The surface we were looking at was a stretch of beta strands and loops on a NUDIX domain-containing protein from Bacillaceae, where aromatic and aliphatic side chains lay beside a few lysines. An antibody Fv covered it, with heavy CDR3 running along a target strand and the light loops resting on the neighbouring hydrophobic patch.

The target: MKLTKNNGREFLNFISISEEEIVDYLPLAGSFAVIKCEGKYLMCYNIWRKQWELPAGRREGDETPKECAIRELFEETGQIVSDLDFKGLLKFQKTISGEVGYNPVYFTEMVRLQPHT

The starting antibody: VH: EVQLVESGGGVVQPGRSLRLSCAASGFTFSKYLMHWVRQAPGKGLEWVAVITGDGTLKYYADSVKGRFTISRDNSKSTLYLQMNNLRAEDTAVYYCAREGFEGTGGVVLLTPGFDYWGQGTLVTVSS VL: QSVLTQPPSVSAAPGQKVTISCSGSSSKVFLDFYSWYQQLPGTAPKLLIYDINKRASGIPDRFSGSKSGTSATLGITGLQTGDEADYYCGTFHIFSFREVFGGGTKLTVL

Computed backbone of the complex, before any changes:
Amino acid sequence: MKLTKNNGREFLNFISISEEEIVDYLPLAGSFAVIKCEGKYLMCYNIWRKQWELPAGRREGDETPKECAIRELFEETGQIVSDLDFKGLLKFQKTISGEVGYNPVYFTEMVRLQPHT
Amino acid sequence: EVQLVESGGGVVQPGRSLRLSCAASGFTFSKYLMHWVRQAPGKGLEWVAVITGDGTLKYYADSVKGRFTISRDNSKSTLYLQMNNLRAEDTAVYYCAREGFEGTGGVVLLTPGFDYWGQGTLVTVSS
Amino acid sequence: QSVLTQPPSVSAAPGQKVTISCSGSSSKVFLDFYSWYQQLPGTAPKLLIYDINKRASGIPDRFSGSKSGTSATLGITGLQTGDEADYYCGTFHIFSFREVFGGGTKLTVL
Repeated sequence: MKLTKNNGREFLNFISISEEEIVDYLPLAGSFAVIKCEGKYLMCYNIWRKQWELPAGRREGDETPKECAIRELFEETGQIVSDLDFKGLLKFQKTISGEVGYNPVYFTEMVRLQPHT
Repeated sequence: EVQLVESGGGVVQPGRSLRLSCAASGFTFSKYLMHWVRQAPGKGLEWVAVITGDGTLKYYADSVKGRFTISRDNSKSTLYLQMNNLRAEDTAVYYCAREGFEGTGGVVLLTPGFDYWGQGTLVTVSS
Repeated sequence: QSVLTQPPSVSAAPGQKVTISCSGSSSKVFLDFYSWYQQLPGTAPKLLIYDINKRASGIPDRFSGSKSGTSATLGITGLQTGDEADYYCGTFHIFSFREVFGGGTKLTVL
């Protein structure tokens, strides 16, 4: 038996859109912050799901999807950025309910990671 | 030197099971994502499965999902593939391959790319 | 089916240059982490290029990688008869950890 099932979600598609078009896609789930450094991708360990994941989390308060990605990146990895590039939406389907949702995906490439915490 | 050595291939009838092993040496096995990749005779490469270094996350190609199980024993530096309900289309050379996965303290850097491969082991599924 | 498209074969004379293309679907490829593998006859694949244009350890600089749009290219200069092999591109999907390989290109050195 598998240890995890993609957190009860299945990747369906990646949708390349402009950031202004996000409002056309509901419901929005948490934002991803994809960081590339020297050909490598930054991951963080989720102790509850017992798995390595991209930095991500749900919006808090009235923050934008970008502000959410920046905050989650810092909270999970200690990396501080002033901006991220919007890349599109990760479309997923919940495996039990069949409901579809969308994760905003943000990206940057860094020359060097800041010291890890 | 990094080495990966597959074993456990053979000839089996459809519907039977087979367990492949990949013995790793020359590196800290537990730090690396490990993959199985197969190649049917005269055909291209097909990715089969991946397991993370701590063994907590596993993914499978749709063609094998529900029939194959990837696992690892980090104390023995060994990767496994349990293949159940084998079909003729599972006939292939099976390779284990290493992908980079380094870090501590709750973060890690994933290094995409299979930088070392074993020699492969042949699985033949025929009546 | 493979979502990465490669020509089934290419050929060139010793000493010449050849390029091998790998075209991906635009809907899949915002994180264009292309890799290239060489498979000599009867052997396991060997990593040549990772992260689009970075050479793996021990790979001579006559092997190069590049990307334009959703298409990746392997370049080989100063062709040698020992370069005759099958060449595969691959992409890593960061959200599912899946790898996808192209169908492969047979290089013949004439």

All structures were predicted, and the effect of each replacement was inferred from the modelled interface rather than measured. I'll call antibody residues heavy or light, numbered sequentially along each chain.

## Variant 1: heavy T104R

We began in CDR3 with heavy T104R, at a threonine with no settled contact. Its predicted effect on engagement was negligible, so the start remained the running best. The arginine formed a salt bridge with target E38 but also approached target K40, and attraction and repulsion may have cancelled.

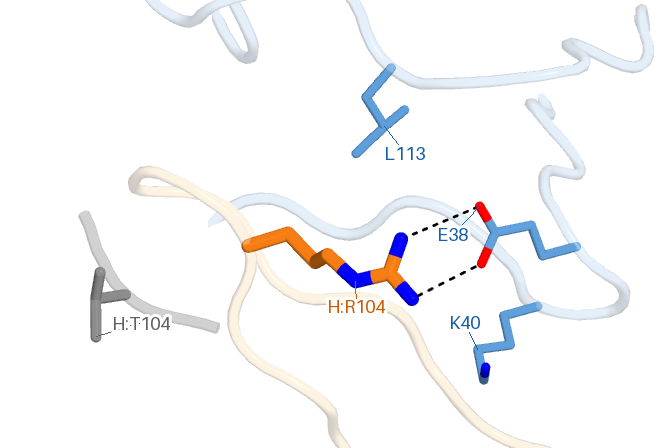
Heavy T104R near target E38, K40 and L113, with the old binder overlaid on the new pose (old side chain gray, new orange, target blue). In every panel, a dashed line is a polar contact in that particular model; the discussion ignores those that don't recur across predictions.

## Variant 2: heavy L109E

Heavy L109E put an acid in place of a leucine lying against target K40, L42 and L113. By the model's account, binding likely did not change, and we kept leucine. Glutamate still touched target K40 and L113, and the nearby positive charge perhaps offset losing L42.

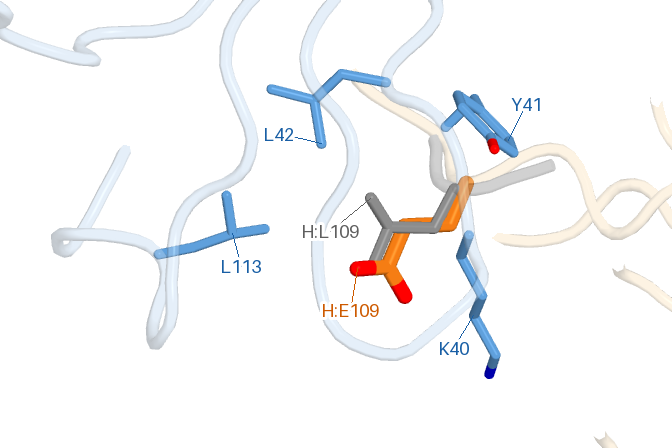
Heavy L109E with target K40, Y41, L42 and L113.

## Variant 3: heavy V108M/light F30Q

Next came heavy V108M/light F30Q. The valine had paired backbones with target M43 and leaned on M43 and W52, while the phenylalanine met target F14, K87 and V105. Checked in silico, the pair looked like a wash and was dropped. Methionine preserved the backbone bond and the target W52 contact, and glutamine held only target K87, suggesting some latitude in both side chains.

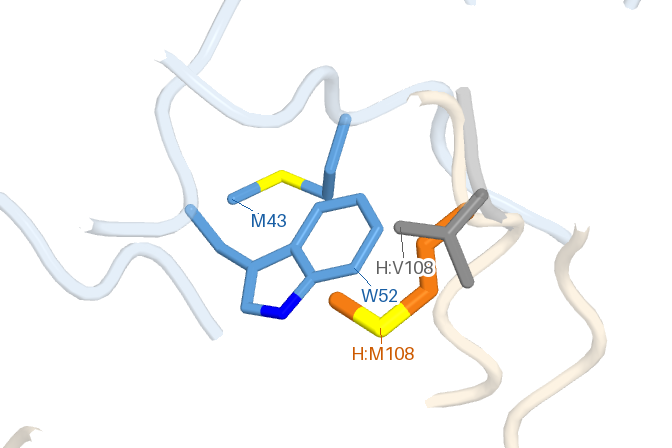
Heavy V108M with target M43 and W52.

## Variant 4: heavy L110E

Heavy L110E replaced a leucine that both rested on target Y41 and hydrogen-bonded to it, backbone to backbone. Predicted engagement fell far below the running best, and the variant was discarded. No reliable pose emerged, but burying a carboxylate against an aromatic surface would plausibly cost too much in lost hydration.

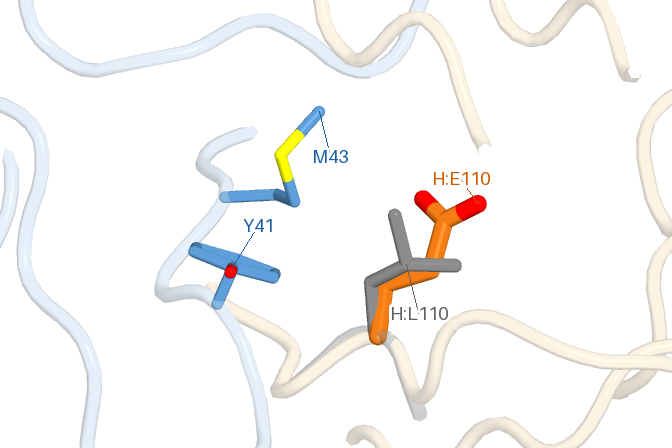
Heavy L110E with target Y41 and M43.

## Variant 5: heavy G106L/light I94K

In heavy G106L/light I94K, the glycine had shared a backbone hydrogen bond with target Y45, and the isoleucine had touched target Y41 and L54. The model said binding was likely much diminished, so neither was kept. It could not place the antibody with confidence. Leucine may have strained the loop, or lysine may have disrupted a hydrophobic contact; we cannot separate the two.

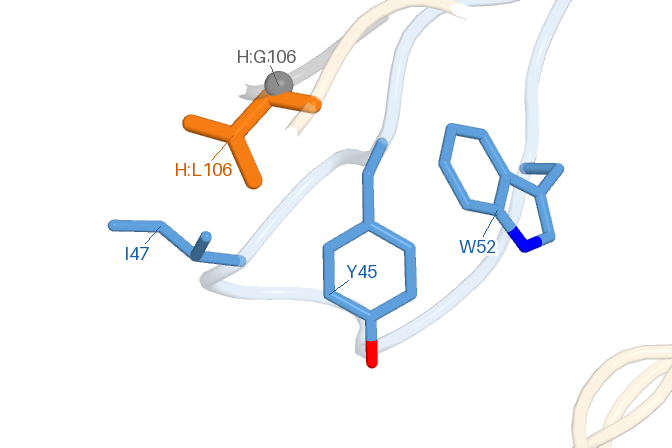
Heavy G106L with target Y45, I47 and W52.

## Variant 6: light S27Y

Light S27Y enlarged a CDR1 serine that just grazed target F14. In silico it looked like a draw, and serine stayed. Although contacts appeared elsewhere, the tyrosine found no lasting partner, probably because it lay beyond the rim of the interface.

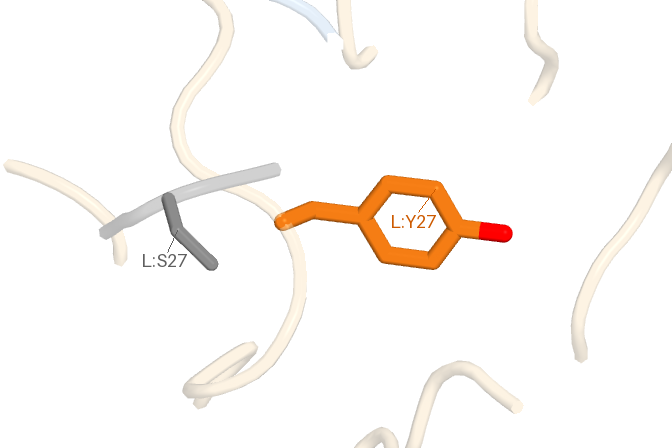
Light S27Y, with the old binder overlaid on the new pose and no target residue close enough to draw.

## Variant 7: heavy G53N

Heavy G53N added a side chain at a CDR2 position without a consistent target contact. Predicted engagement improved, and this became the running best. The asparagine only brushed target W52, while heavy V107 gained contact with target L42. That gain had also appeared in neutral variants, so the contacts don't really explain the result.

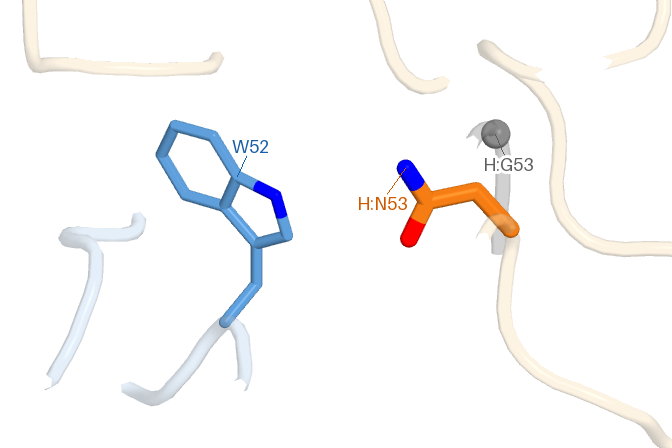
Heavy G53N with target W52.

## Variant 8: light V29L

On that background, light V29L lengthened a CDR1 residue with no regular hold on the target. According to the model, it likely had no effect on binding, and it was left behind. Leucine just reached target F14, presumably too lightly to matter.

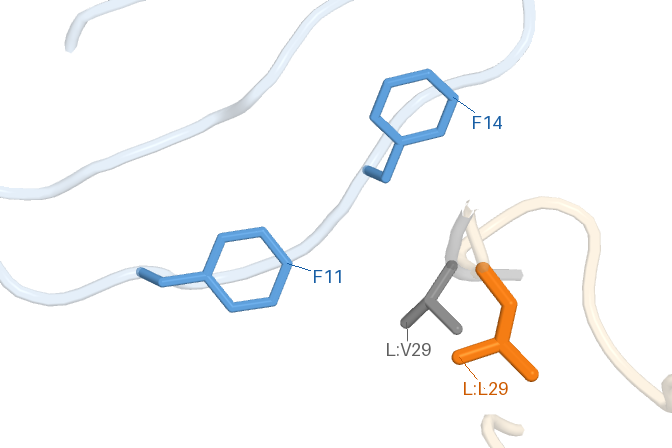
Light V29L with target F11 and F14.

## Variant 9: light D51F/I94V

Now consider light D51F/I94V. The CDR2 aspartate had made a salt bridge to target K36, touched G39 and hydrogen-bonded to Y41, while the isoleucine sat against target Y41 and L54. Computationally this looked like a severe downgrade, and it was rejected. There was no trustworthy pose to inspect. Exchanging a paired charge for a bulky ring was the likelier cause, though the shorter valine could have contributed.

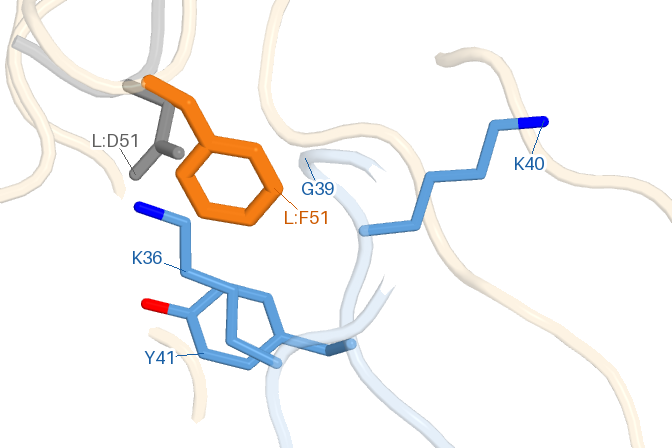
Light D51F with target K36, G39, K40 and Y41.

## Variant 10: light K28L/F33S

Light K28L/F33S altered two CDR1 residues, a lysine that skimmed target F14 and a phenylalanine set against target Y41. The predicted effect was better engagement, and both entered the running best. Leucine had no stable contact, but serine still touched target Y41. The light D32 backbone gained a hydrogen bond to target K36, and light D51 settled against that lysine, though also near the like-charged target E109. The smaller side chain may have let the loop sit closer, but neither replacement was tested alone.

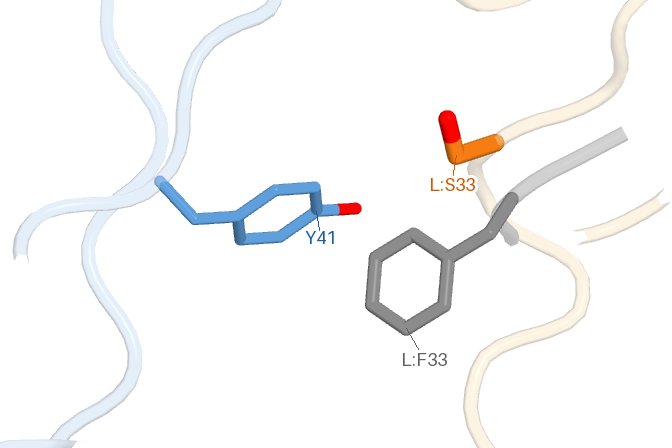
Light F33S with target Y41.

## Variant 11: light F30I

Light F30I removed a ring that by then lay on target K87 and V105. The model suggested that binding was likely unchanged, so phenylalanine remained. Isoleucine touched target F14 instead, and light D32 lost its bond to target K36. One hydrophobic contact apparently served about as well as another here.

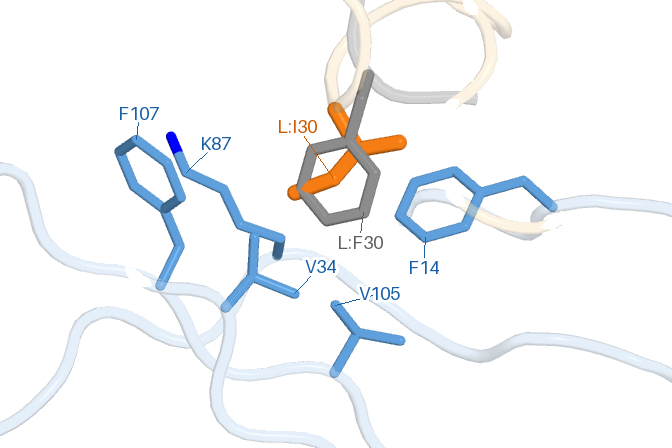
Light F30I with target F14, V34, K87, V105 and F107.

## Variant 12: light K54L/F97V

Light K54L/F97V changed a lysine lying along target E38 and G39 and a phenylalanine touching target M43. In silico the pair looked like a downgrade and went no further. Leucine scarcely reached those loop residues, while valine and heavy F101 both lacked contact with target M43. Losing a positive charge beside an acid, or uncovering the methionine, could each have been responsible.

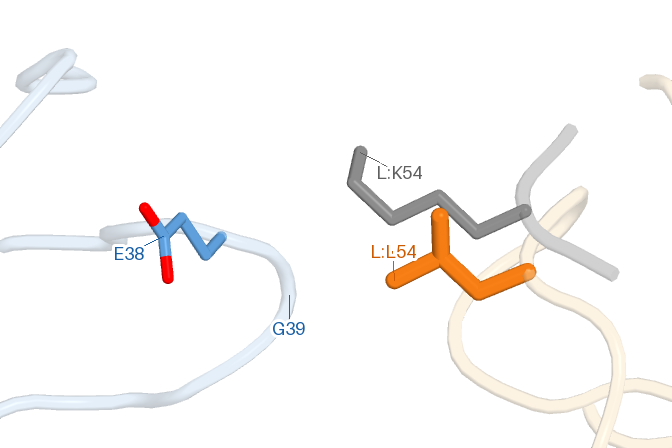
Light K54L with target E38 and G39.

## Variant 13: heavy D54N

Heavy D54N neutralized a CDR2 aspartate in glancing contact with target Y45, K50 and W52. Predicted engagement was comparable to the running best, which stood. Asparagine hydrogen-bonded to the target K50 backbone, but contacts lost elsewhere, with target M43, K36 and F11, may have balanced that gain.

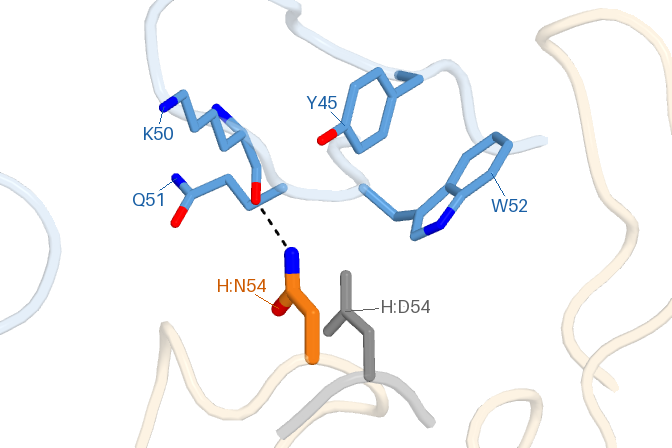
Heavy D54N with target Y45, K50, Q51 and W52.

## Variant 14: heavy K31L/T111V

Heavy K31L/T111V replaced a CDR1 lysine without a steady partner and a CDR3 threonine resting on target K40. From what the model said, binding was likely enhanced, and both were carried forward. Leucine stayed clear of the target, and valine kept the threonine's contact. Heavy E102 now lay against target K40, and heavy L110 against target Y41 and M43. Valine's preference for extended backbones might have steadied the loop, although the credit belonged to the pair.

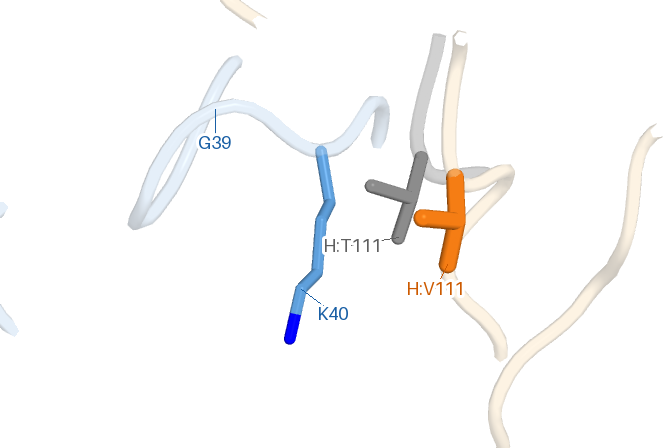
Heavy T111V with target G39 and K40.

## Variant 15: heavy L57F/L110S

Heavy L57F/L110S exchanged two leucines. The first had touched target N6 and Q51, and the second had covered target Y41 and M43 while pairing backbones with Y41. The computed result looked like a major downgrade, so both leucines stayed. Phenylalanine additionally reached target K5 and R49, while serine kept the backbone bond but no longer covered target Y41. Given heavy L110E, that loss was the natural suspect, though the phenylalanine could not be cleared.

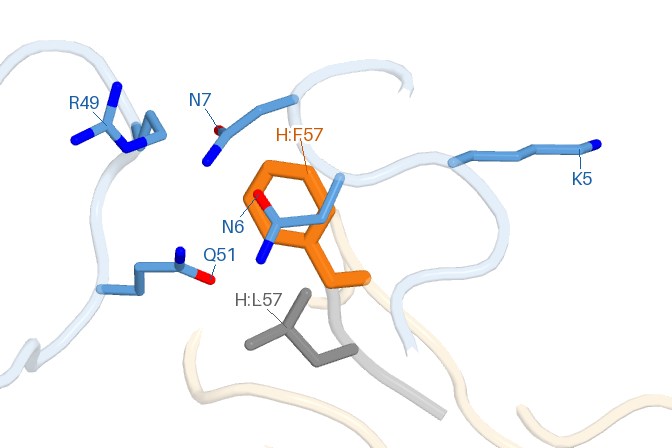
Heavy L57F with target K5, N6, N7, R49 and Q51.

## Variant 16: heavy E102H/light D51N

Heavy E102H/light D51N replaced acids that formed salt bridges with target K40 and K36, respectively. Predicted engagement was sharply reduced, and the running best held. Histidine hardly reached target K40, while asparagine still hydrogen-bonded to target K36 and touched G39. A neutral hydrogen bond apparently could not make up for the lost charge pairs, though we cannot say which mattered more.

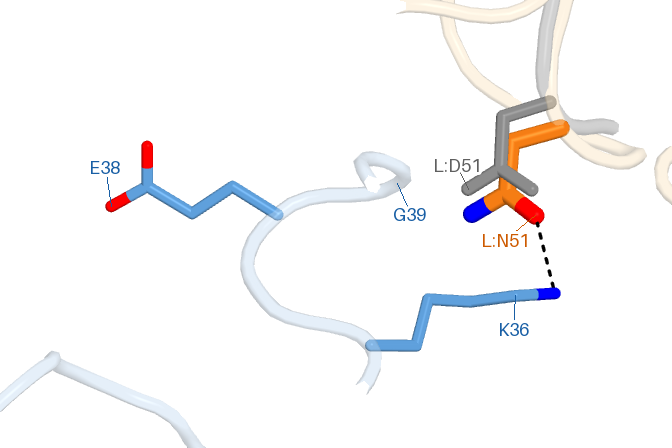
Light D51N with target K36, E38 and G39.

## What the predictions favored

The overall best carried heavy K31L/G53N/T111V and light K28L/F33S, and its predicted engagement was far better than at the start.

Its sequence: VH: EVQLVESGGGVVQPGRSLRLSCAASGFTFSLYLMHWVRQAPGKGLEWVAVITNDGTLKYYADSVKGRFTISRDNSKSTLYLQMNNLRAEDTAVYYCAREGFEGTGGVVLLVPGFDYWGQGTLVTVSS VL: QSVLTQPPSVSAAPGQKVTISCSGSSSLVFLDSYSWYQQLPGTAPKLLIYDINKRASGIPDRFSGSKSGTSATLGITGLQTGDEADYYCGTFHIFSFREVFGGGTKLTVL

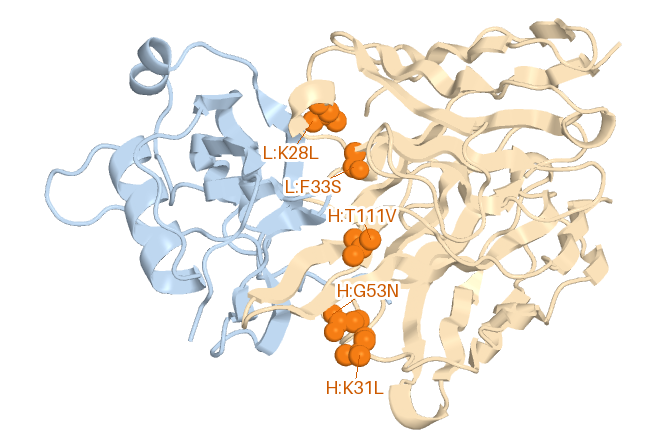
The final complex, with the target pale blue, the antibody pale orange and side chains that differ from the start as orange spheres.

So what did this target want? The predictions favored a heavy CDR3 that paired backbones with the target strand, heavy V108 to target M43 and heavy L110 to target Y41. Around those bonds they favored hydrophobic cover: heavy L110 and light I94 on target Y41, heavy F101 on target M43 and W52, and light F95, never varied, on the patch around target F32 and L90. Beside that core they favored complementary charges, with light D51 facing target K36, heavy E102 facing target K40, and perhaps light K54 beside target E38.

Heavy positions 54, 104, 108 and 109 and light positions 27, 29 and 30 tolerated what was tried, without predicted benefit. The clearest thing to avoid was an acid at heavy 110. Paired replacements also argued, less directly, against serine there, bulk at heavy 106, charge at light 94, a smaller residue at light 97, and removing the acids that met the target's lysines.